Substitutions in a nanobody against an ACT domain-containing protein

The target was an ACT domain-containing protein from Alphaproteobacteria.

Target sequence: MAGTLFGGKKPRIVEINGVPIEAELNPFMLFVCNQDKPGFIGSLGVTLGNAGVNIASFNLGRTAPGADAIALVSLDQVVGADVLEKVRALPHVTQVMPLRF

Starting nanobody, numbered sequentially rather than by an antibody scheme: QVQLAETGGGLVQPGGARTLSCAASESISRFVYVGWYRQAPGKPRELVAEIFGDGDTNYGDSLKGRFTISRDNAANTVNLQMNNLAPEDTALYYCNAILLEGRKLNIYWGQGTQVTVSS

Backbone model:
């Protein structure tokens, strides 16, 4: 008997590592920590889009204005190491972790 | 709350092998993600290998074939087998794990274990 994230309502989370965020969990997600600077969302979107990766949803959390922020991004596919390196190289990005649920 | 402890580091000859172990205070079957990372002096931390809850694995560039990540449920560890080690593999190696606890995602890091490859 396997309980899967696909078997009914998707689980929702309300917090990552002490930072408030609301997101549905999806099979392919990207966890991104950044310094909450202007242009991050645009740069991330361009980077993923240039690699042919669709974003299904985009959820943000932060502890305070100007402090580090987190993004939890739902994707339609697994991203490869090459795309991860490009996201990790973006300005003000401090951590990128692919997640699977 | 969850604690990760890395073991297996130390001095190794070039061409040698090492197995690193990440022990956890919670059952590793509960982790949705476990990763091994490394950081050499003056360099950013980089992905070495990762294993997902479904058992799929991924490796840093050019490390697949030399390095293997696996779970050992009986020992409750996530292991990194490293073969054909070279001086460029010298680094502090970290275990990272992610756990879904109710409606929270919690991220844990170990303190690291040093691997030094010298001639």
């Amino acid at each position: 008997m396997a309980g899967t994230l696909f078997g009914g309502k998707k689980p929702r989370i309300v917090e990552i590592n002490g930072v408030p965020i609301e997101a549905e969990l999806n099979p392919f997600m990207l966890f991104v920590c950044n310094q909450d600077k202007p242009g991050f969302i645009g740069s991330l979107g361009v980077t993923l889009g240039n690699a042919g990766v669709n974003i299904a949803s985009f959820n943000l959390g932060r502890t305070a204005p100007g402090a580090d922020a987190i993004a939890l991004v739902s994707l339609d596919q697994v991203v490869g190491a090459d795309v991860l390196e490009k996201v990790r190289a973006l300005p003000h990005v401090t951590q990128v972790m692919p997640l699977r649920f | 709350q969850v604690q990760l402890a890395e073991t297996g580091g130390g001095l190794v000859q070039p061409g040698g092998a090492r197995t690193l172990s990440c022990a956890a205070s919670e059952s590793i079957s509960r982790f949705v993600y476990v990763g091994w990372y490394r950081q050499a002096p003056g360099k950013p931390r980089e992905l070495v290998a990762e294993i997902f809850g479904d058992g799929d694995t991924n490796y840093g560039d050019s490390l697949k074939g030399r390095f293997t990540i696996s779970r050992d449920n009986a020992a409750n560890t996530v292991n990194l087998q490293m073969n054909n080690l070279a001086p460029e593999d010298t680094a502090l190696y970290y275990c990272n794990a992610i756990l879904l606890e109710g409606r929270k995602l919690n991220i844990y890091w170990g303190q690291g274990t040093q691997v030094t490859v010298s001639s």

All structures and binding outcomes here were computed predictions, and none was measured in an experiment.

1. What R103Q/L105H produced was much weaker predicted binding. In the starting binder's CDR3 loop, R103 made a backbone hydrogen bond with target V14, while L105 nestled against target I13, I16 and F101. The mutant could not be placed reliably, so its contacts were unknown, but polar histidine plausibly suited that greasy patch poorly. The starting design was kept.

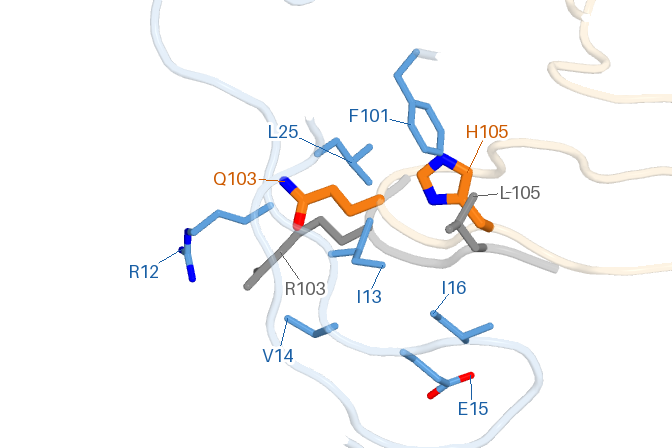
R103Q/L105H overlaid on the earlier pose near target I13, V14, I16 and F101, with old side chains gray, new ones orange and target residues blue. Here and below, any dashes link polar atoms that lie close in one sampled model; the text goes by what most predictions agree on, which may be fewer bonds.

2. With G53R/K104R, the modelled association seemed to hold, and the starting design stayed. Binder position 53, in CDR2, made no lasting contact as either glycine or arginine. In CDR3, R104 still lay against target E15 but lacked the lysine's salt bridge. Nearby, binder L100 traded target L25 for F101, and binder I107 reached target I16.

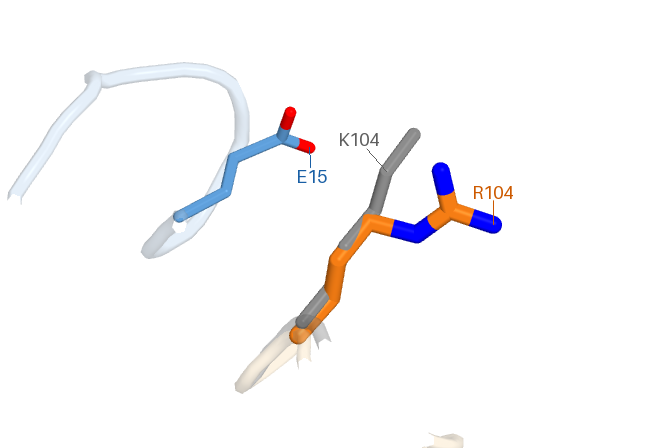
K104R beside target E15.

3. The short version for K104S/L105K: much worse predicted binding, so it was dropped. No dependable bound structure emerged. Serine removed the charge that had paired with target E15, and lysine put a charge where leucine had met hydrophobic side chains. Either could have done the damage.

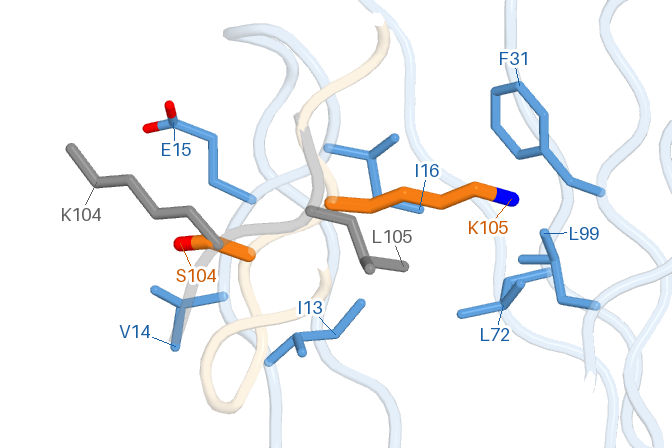
K104S/L105K overlaid on the earlier pose, with target I13, E15 and I16.

4. What Y33F/F52W produced was essentially unaltered predicted binding, and neither substitution was kept. In CDR1, Y33 had rested on target M97, which F33 only grazed. In CDR2, the larger W52 met target L99 and R100 instead of P98 and R100. The binder shifted, losing among other contacts the salt bridge from its D54 to target R100. The contacts did not explain why this cost so little.

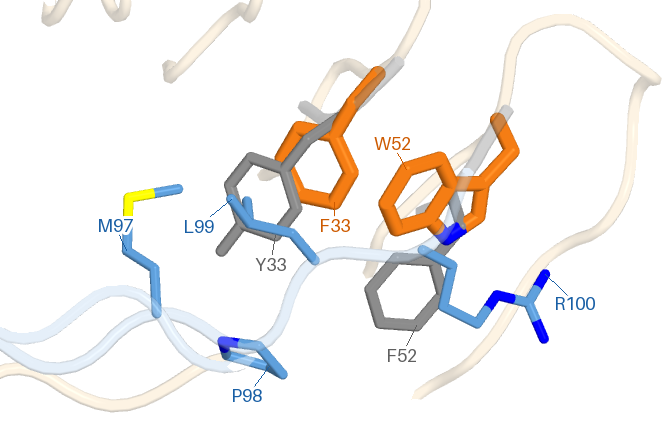
Y33F/F52W with target M97, P98, L99 and R100.

5. With Y33H/L100D, the modelled association seemed to deteriorate, and the mutant was discarded. Binder H33 left target M97 and only brushed P98 and L99, while D100 in CDR3 kept little of the leucine's contact with target L25. Binder F52 also came off target P98. Both substitutions made side chains more polar beside hydrophobic ones, which probably outweighed the packing gained elsewhere.

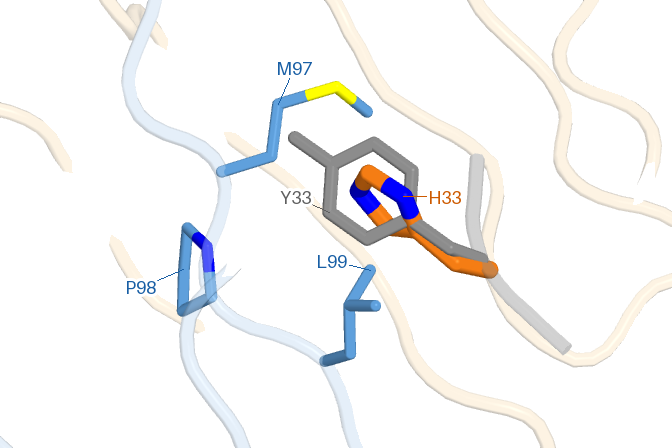
Y33H with target M97, P98 and L99.

6. The short version for L105F/N106H: binding was expected to be much worse, and the starting design stood. Binder N106, in CDR3, had only skimmed target N17, whereas L105 had been closely engaged. An aromatic ring may have been the wrong shape for the leucine's niche, though the mutant's placement was too uncertain to show this.

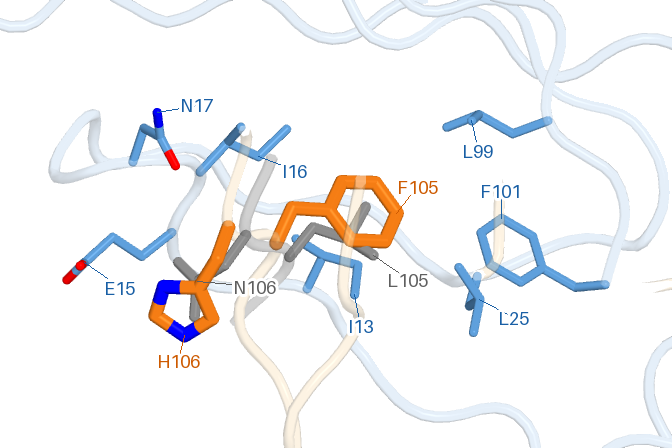
L105F/N106H with target I13, I16, N17 and F101.

7. What L105H/N106Q produced was far weaker computed binding, so it too was set aside. Again no trustworthy pose was found. Histidine at binder position 105 had now fared badly with different companions, suggesting that the loss of leucine's packing against target I13, I16 and F101 was the shared problem.

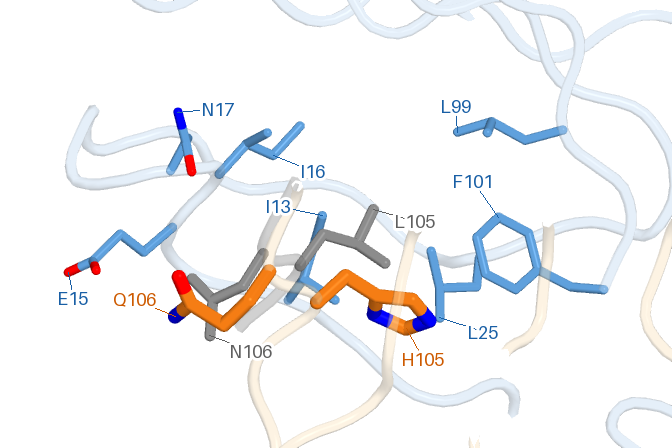
L105H/N106Q overlaid on the earlier pose, with target I13, I16, N17 and F101.

8. With L100I/R103Y, the predicted association seemed to hold, which left the starting design in place. Binder I100 leaned on target I13 instead of L25. Y103 preserved the arginine's packing and backbone hydrogen bond with target V14, a bond that needs no particular side chain. Elsewhere, binder W109 gained target M97, while CDR2 lost F52's contact with target P98 and D54's salt bridge to target R100.

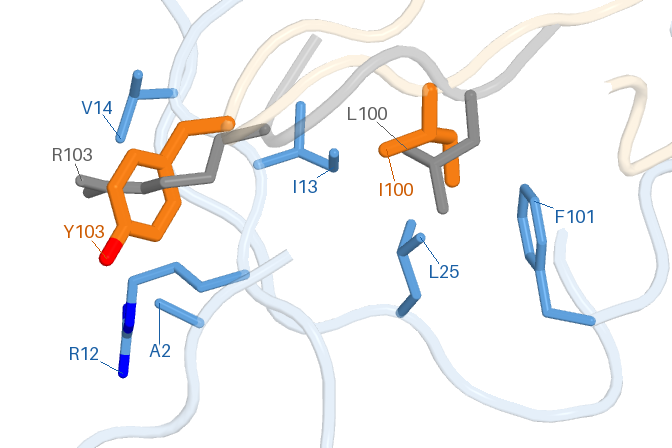
L100I/R103Y with target I13, V14 and L25.

9. The short version for F52L/L105I: much better predicted binding, making this the best design so far. Both residues kept their partners. Binder L52 sat against target P98 and R100, while I105 met target I13, I16 and F101 and retained the backbone hydrogen bonds to E15 and N17. In CDR1, binder V32 gained packing on target L99 and R100 and a backbone hydrogen bond with R100, although binder D56 lost its packing there. The new shapes may have let the binder settle more snugly, but neither substitution could be credited alone.

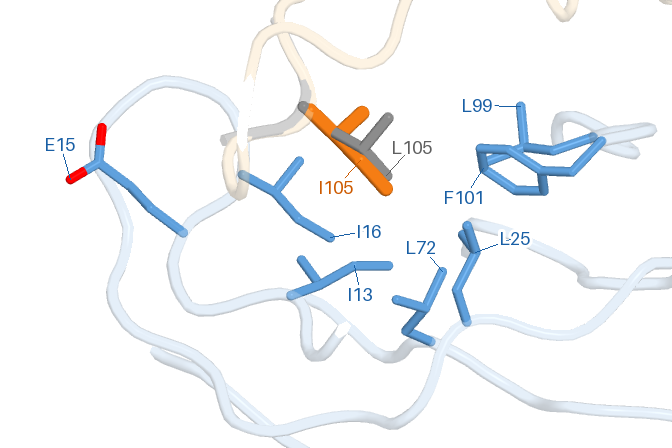
L105I among target I13, E15, I16 and F101.

10. What K104R/I107Q produced was tighter predicted binding, and both substitutions were carried forward. In CDR3, I107 had lain against target N17 and F31. Glutamine gave up that packing, kept the backbone hydrogen bond to N17 and added a hydrogen bond to target Q95. Binder Y37 and N96 also bonded to Q95, whose amide can both donate and accept hydrogen bonds. R104 formed a salt bridge with target E15 that K104 had lacked in the preceding design. Since K104R had appeared in a neutral mutant earlier, the polar network seemed the likelier cause.

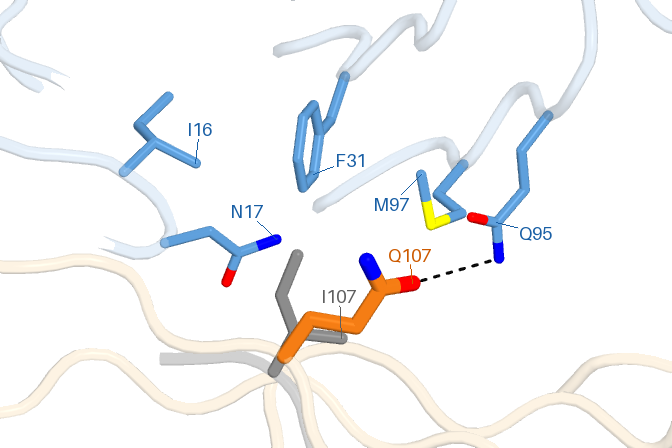
I107Q with target N17, F31 and Q95.

11. With V32F/I105E, the modelled association seemed to deteriorate sharply, and the pair was rejected. The mutant had no credible bound arrangement. Glutamate brought a charge to where isoleucine had touched target I13, I16, L72 and F101, and burying it would probably be costly. Phenylalanine may also have crowded the valine's place against target L99, R100 and F101.

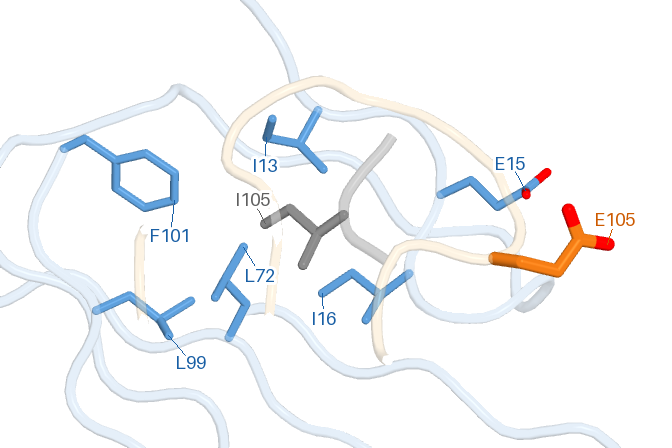
I105E overlaid on the earlier pose, with target I13, I16, L72 and F101.

12. The short version for Y33L/D54M: far worse expected binding than the best design so far, which stayed. Binder Y33 had spanned target M97, P98 and L99, but leucine reached only P98. In CDR2, uncharged M54 could not replace the aspartate's salt bridge and scarcely met target R100. That bridge had also vanished in neutral mutants, so losing the broad aromatic ring may have mattered more.

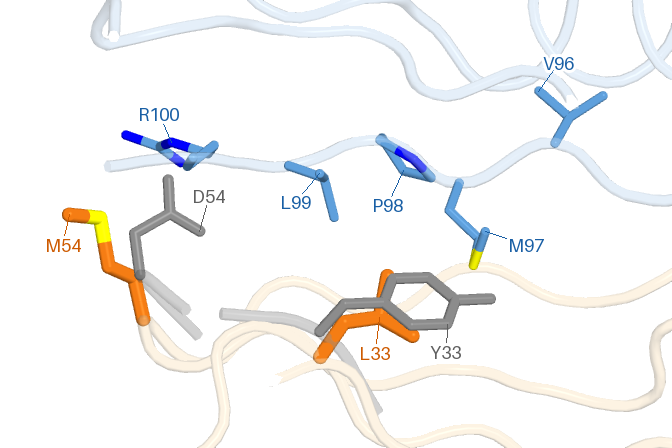
Y33L/D54M with target M97, P98, L99 and R100.

13. What L52V/I105Y produced was much weaker modelled binding, and it went no further. Its position on the target was unresolved. Tyrosine at binder position 105 echoed the earlier results with phenylalanine and histidine, suggesting that rings fitted poorly beside target I13 and I16. The shorter V52 might also have struggled to reach target P98 and R100.

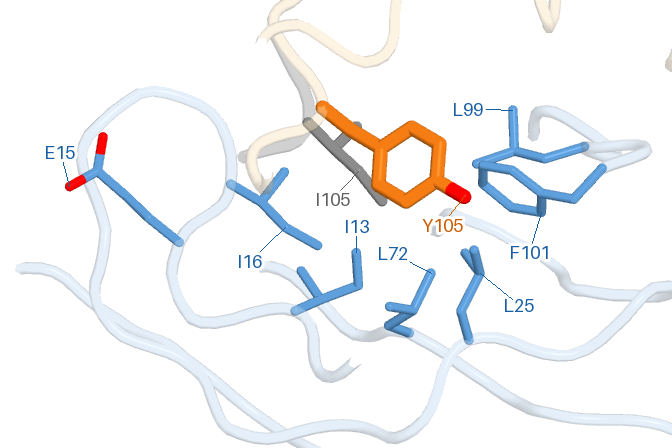
I105Y overlaid on the earlier pose, with target I13, I16, L72 and F101.

14. With V32I/I98L, the predicted association seemed to improve, and this became the best design so far. Binder I32 kept target L99 and F101 but no longer pressed on R100. In CDR3, L98 met target F31, M97 and L99, just as isoleucine had. Some packing elsewhere was lost, so the contacts did not explain the gain. A subtly better hydrophobic fit was one possibility.

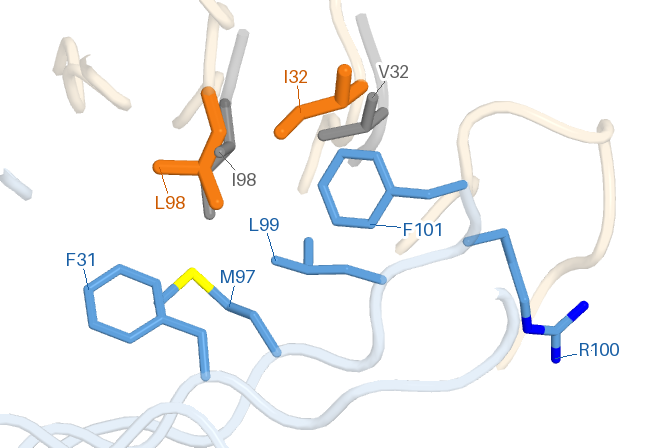
V32I/I98L with target F31, M97, L99 and F101.

15. The short version for L52F/I105L: much worse predicted binding, so L52 and I105 stayed. This mutant restored the starting residues at both positions. F52 still touched target P98 and R100, and L105 kept the isoleucine's partners while adding target F31. Binder W109 lost target Q95. Such modest changes hardly accounted for the drop, but the result agreed with mutant 9 and suggested that side-chain shape mattered.

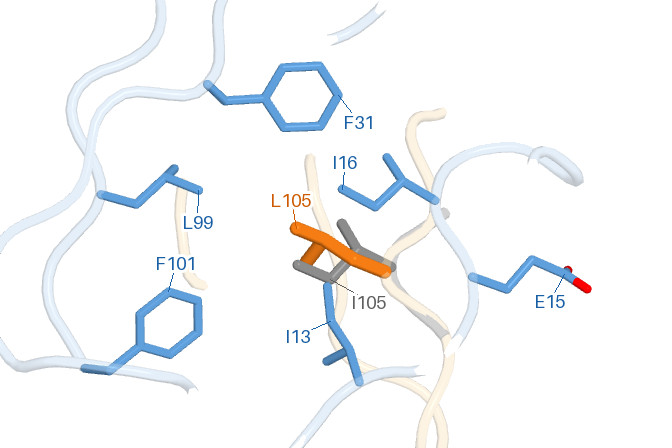
I105L with target I13, I16 and F31.

16. What D56W/N96Q produced was roughly unaltered computed binding, and it was not adopted. In CDR2, W56 exchanged the aspartate's salt bridge to target R100 for broader packing across G80, L84 and R100. In CDR3, Q96 maintained the hydrogen bond to target Q95, but binder Q107 lost its bonds to target N17 and Q95. Gains and losses may have cancelled.

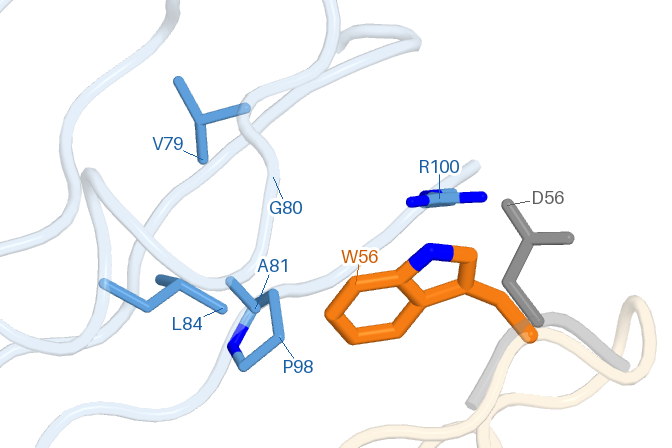
D56W with target G80, L84 and R100.

17. With Y59F/R103P, the modelled association seemed to hold, leaving the best design so far unchanged. In CDR2, Y59 had only grazed target E85, and F59 had no consistent partner. P103 lost the arginine's hydrogen bond to the backbone of target R12 but kept the packing and backbone bond with V14. Proline has no backbone NH, so this position evidently contributed through its carbonyl.

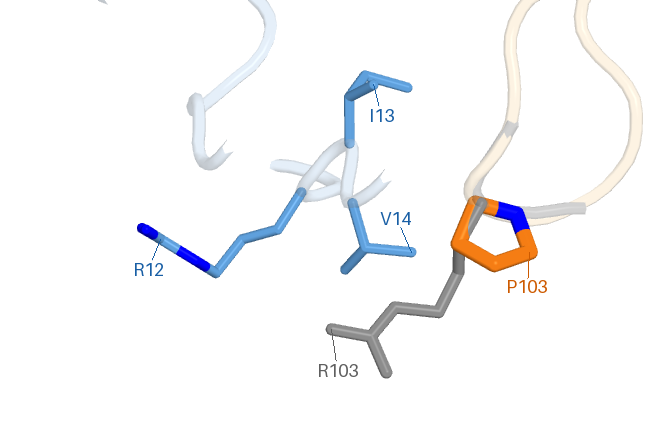
R103P with target R12, I13 and V14.

The best design overall was mutant 14, carrying V32I/F52L/I98L/K104R/L105I/I107Q. It was predicted to bind far better than the starting nanobody, with a confidently modelled interface.

Final sequence: QVQLAETGGGLVQPGGARTLSCAASESISRFIYVGWYRQAPGKPRELVAEILGDGDTNYGDSLKGRFTISRDNAANTVNLQMNNLAPEDTALYYCNALLLEGRRINQYWGQGTQVTVSS

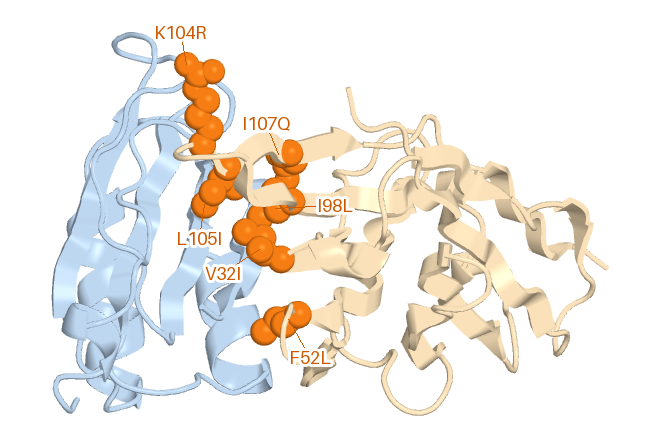
The whole final complex, with the target pale blue, the binder pale orange and side chains that differ from the start as orange spheres.

Against this target, the predictions favored a branched aliphatic residue at binder position 105, packed against target I13 and I16, with the CDR3 backbone bonded to target V14, E15 and N17. Isoleucine did best, paired with L52 against target P98 and R100. They also favored aliphatic I32 and L98 and an aromatic residue at 33 over the hydrophobic surface of target F31, M97, L99 and F101.

Around that core, the preferred design matched polar partners: binder Y37, N96 and Q107 with target Q95, binder R104 with target E15, binder E50 with target R88, and binder D54 and D56 with target R100. Binder positions 53, 56, 59 and 103 tolerated change. The predictions argued against charges or rings at 105 and, less firmly, histidine or leucine at 33. Because every mutant carried paired substitutions, these single-position preferences remain inferences.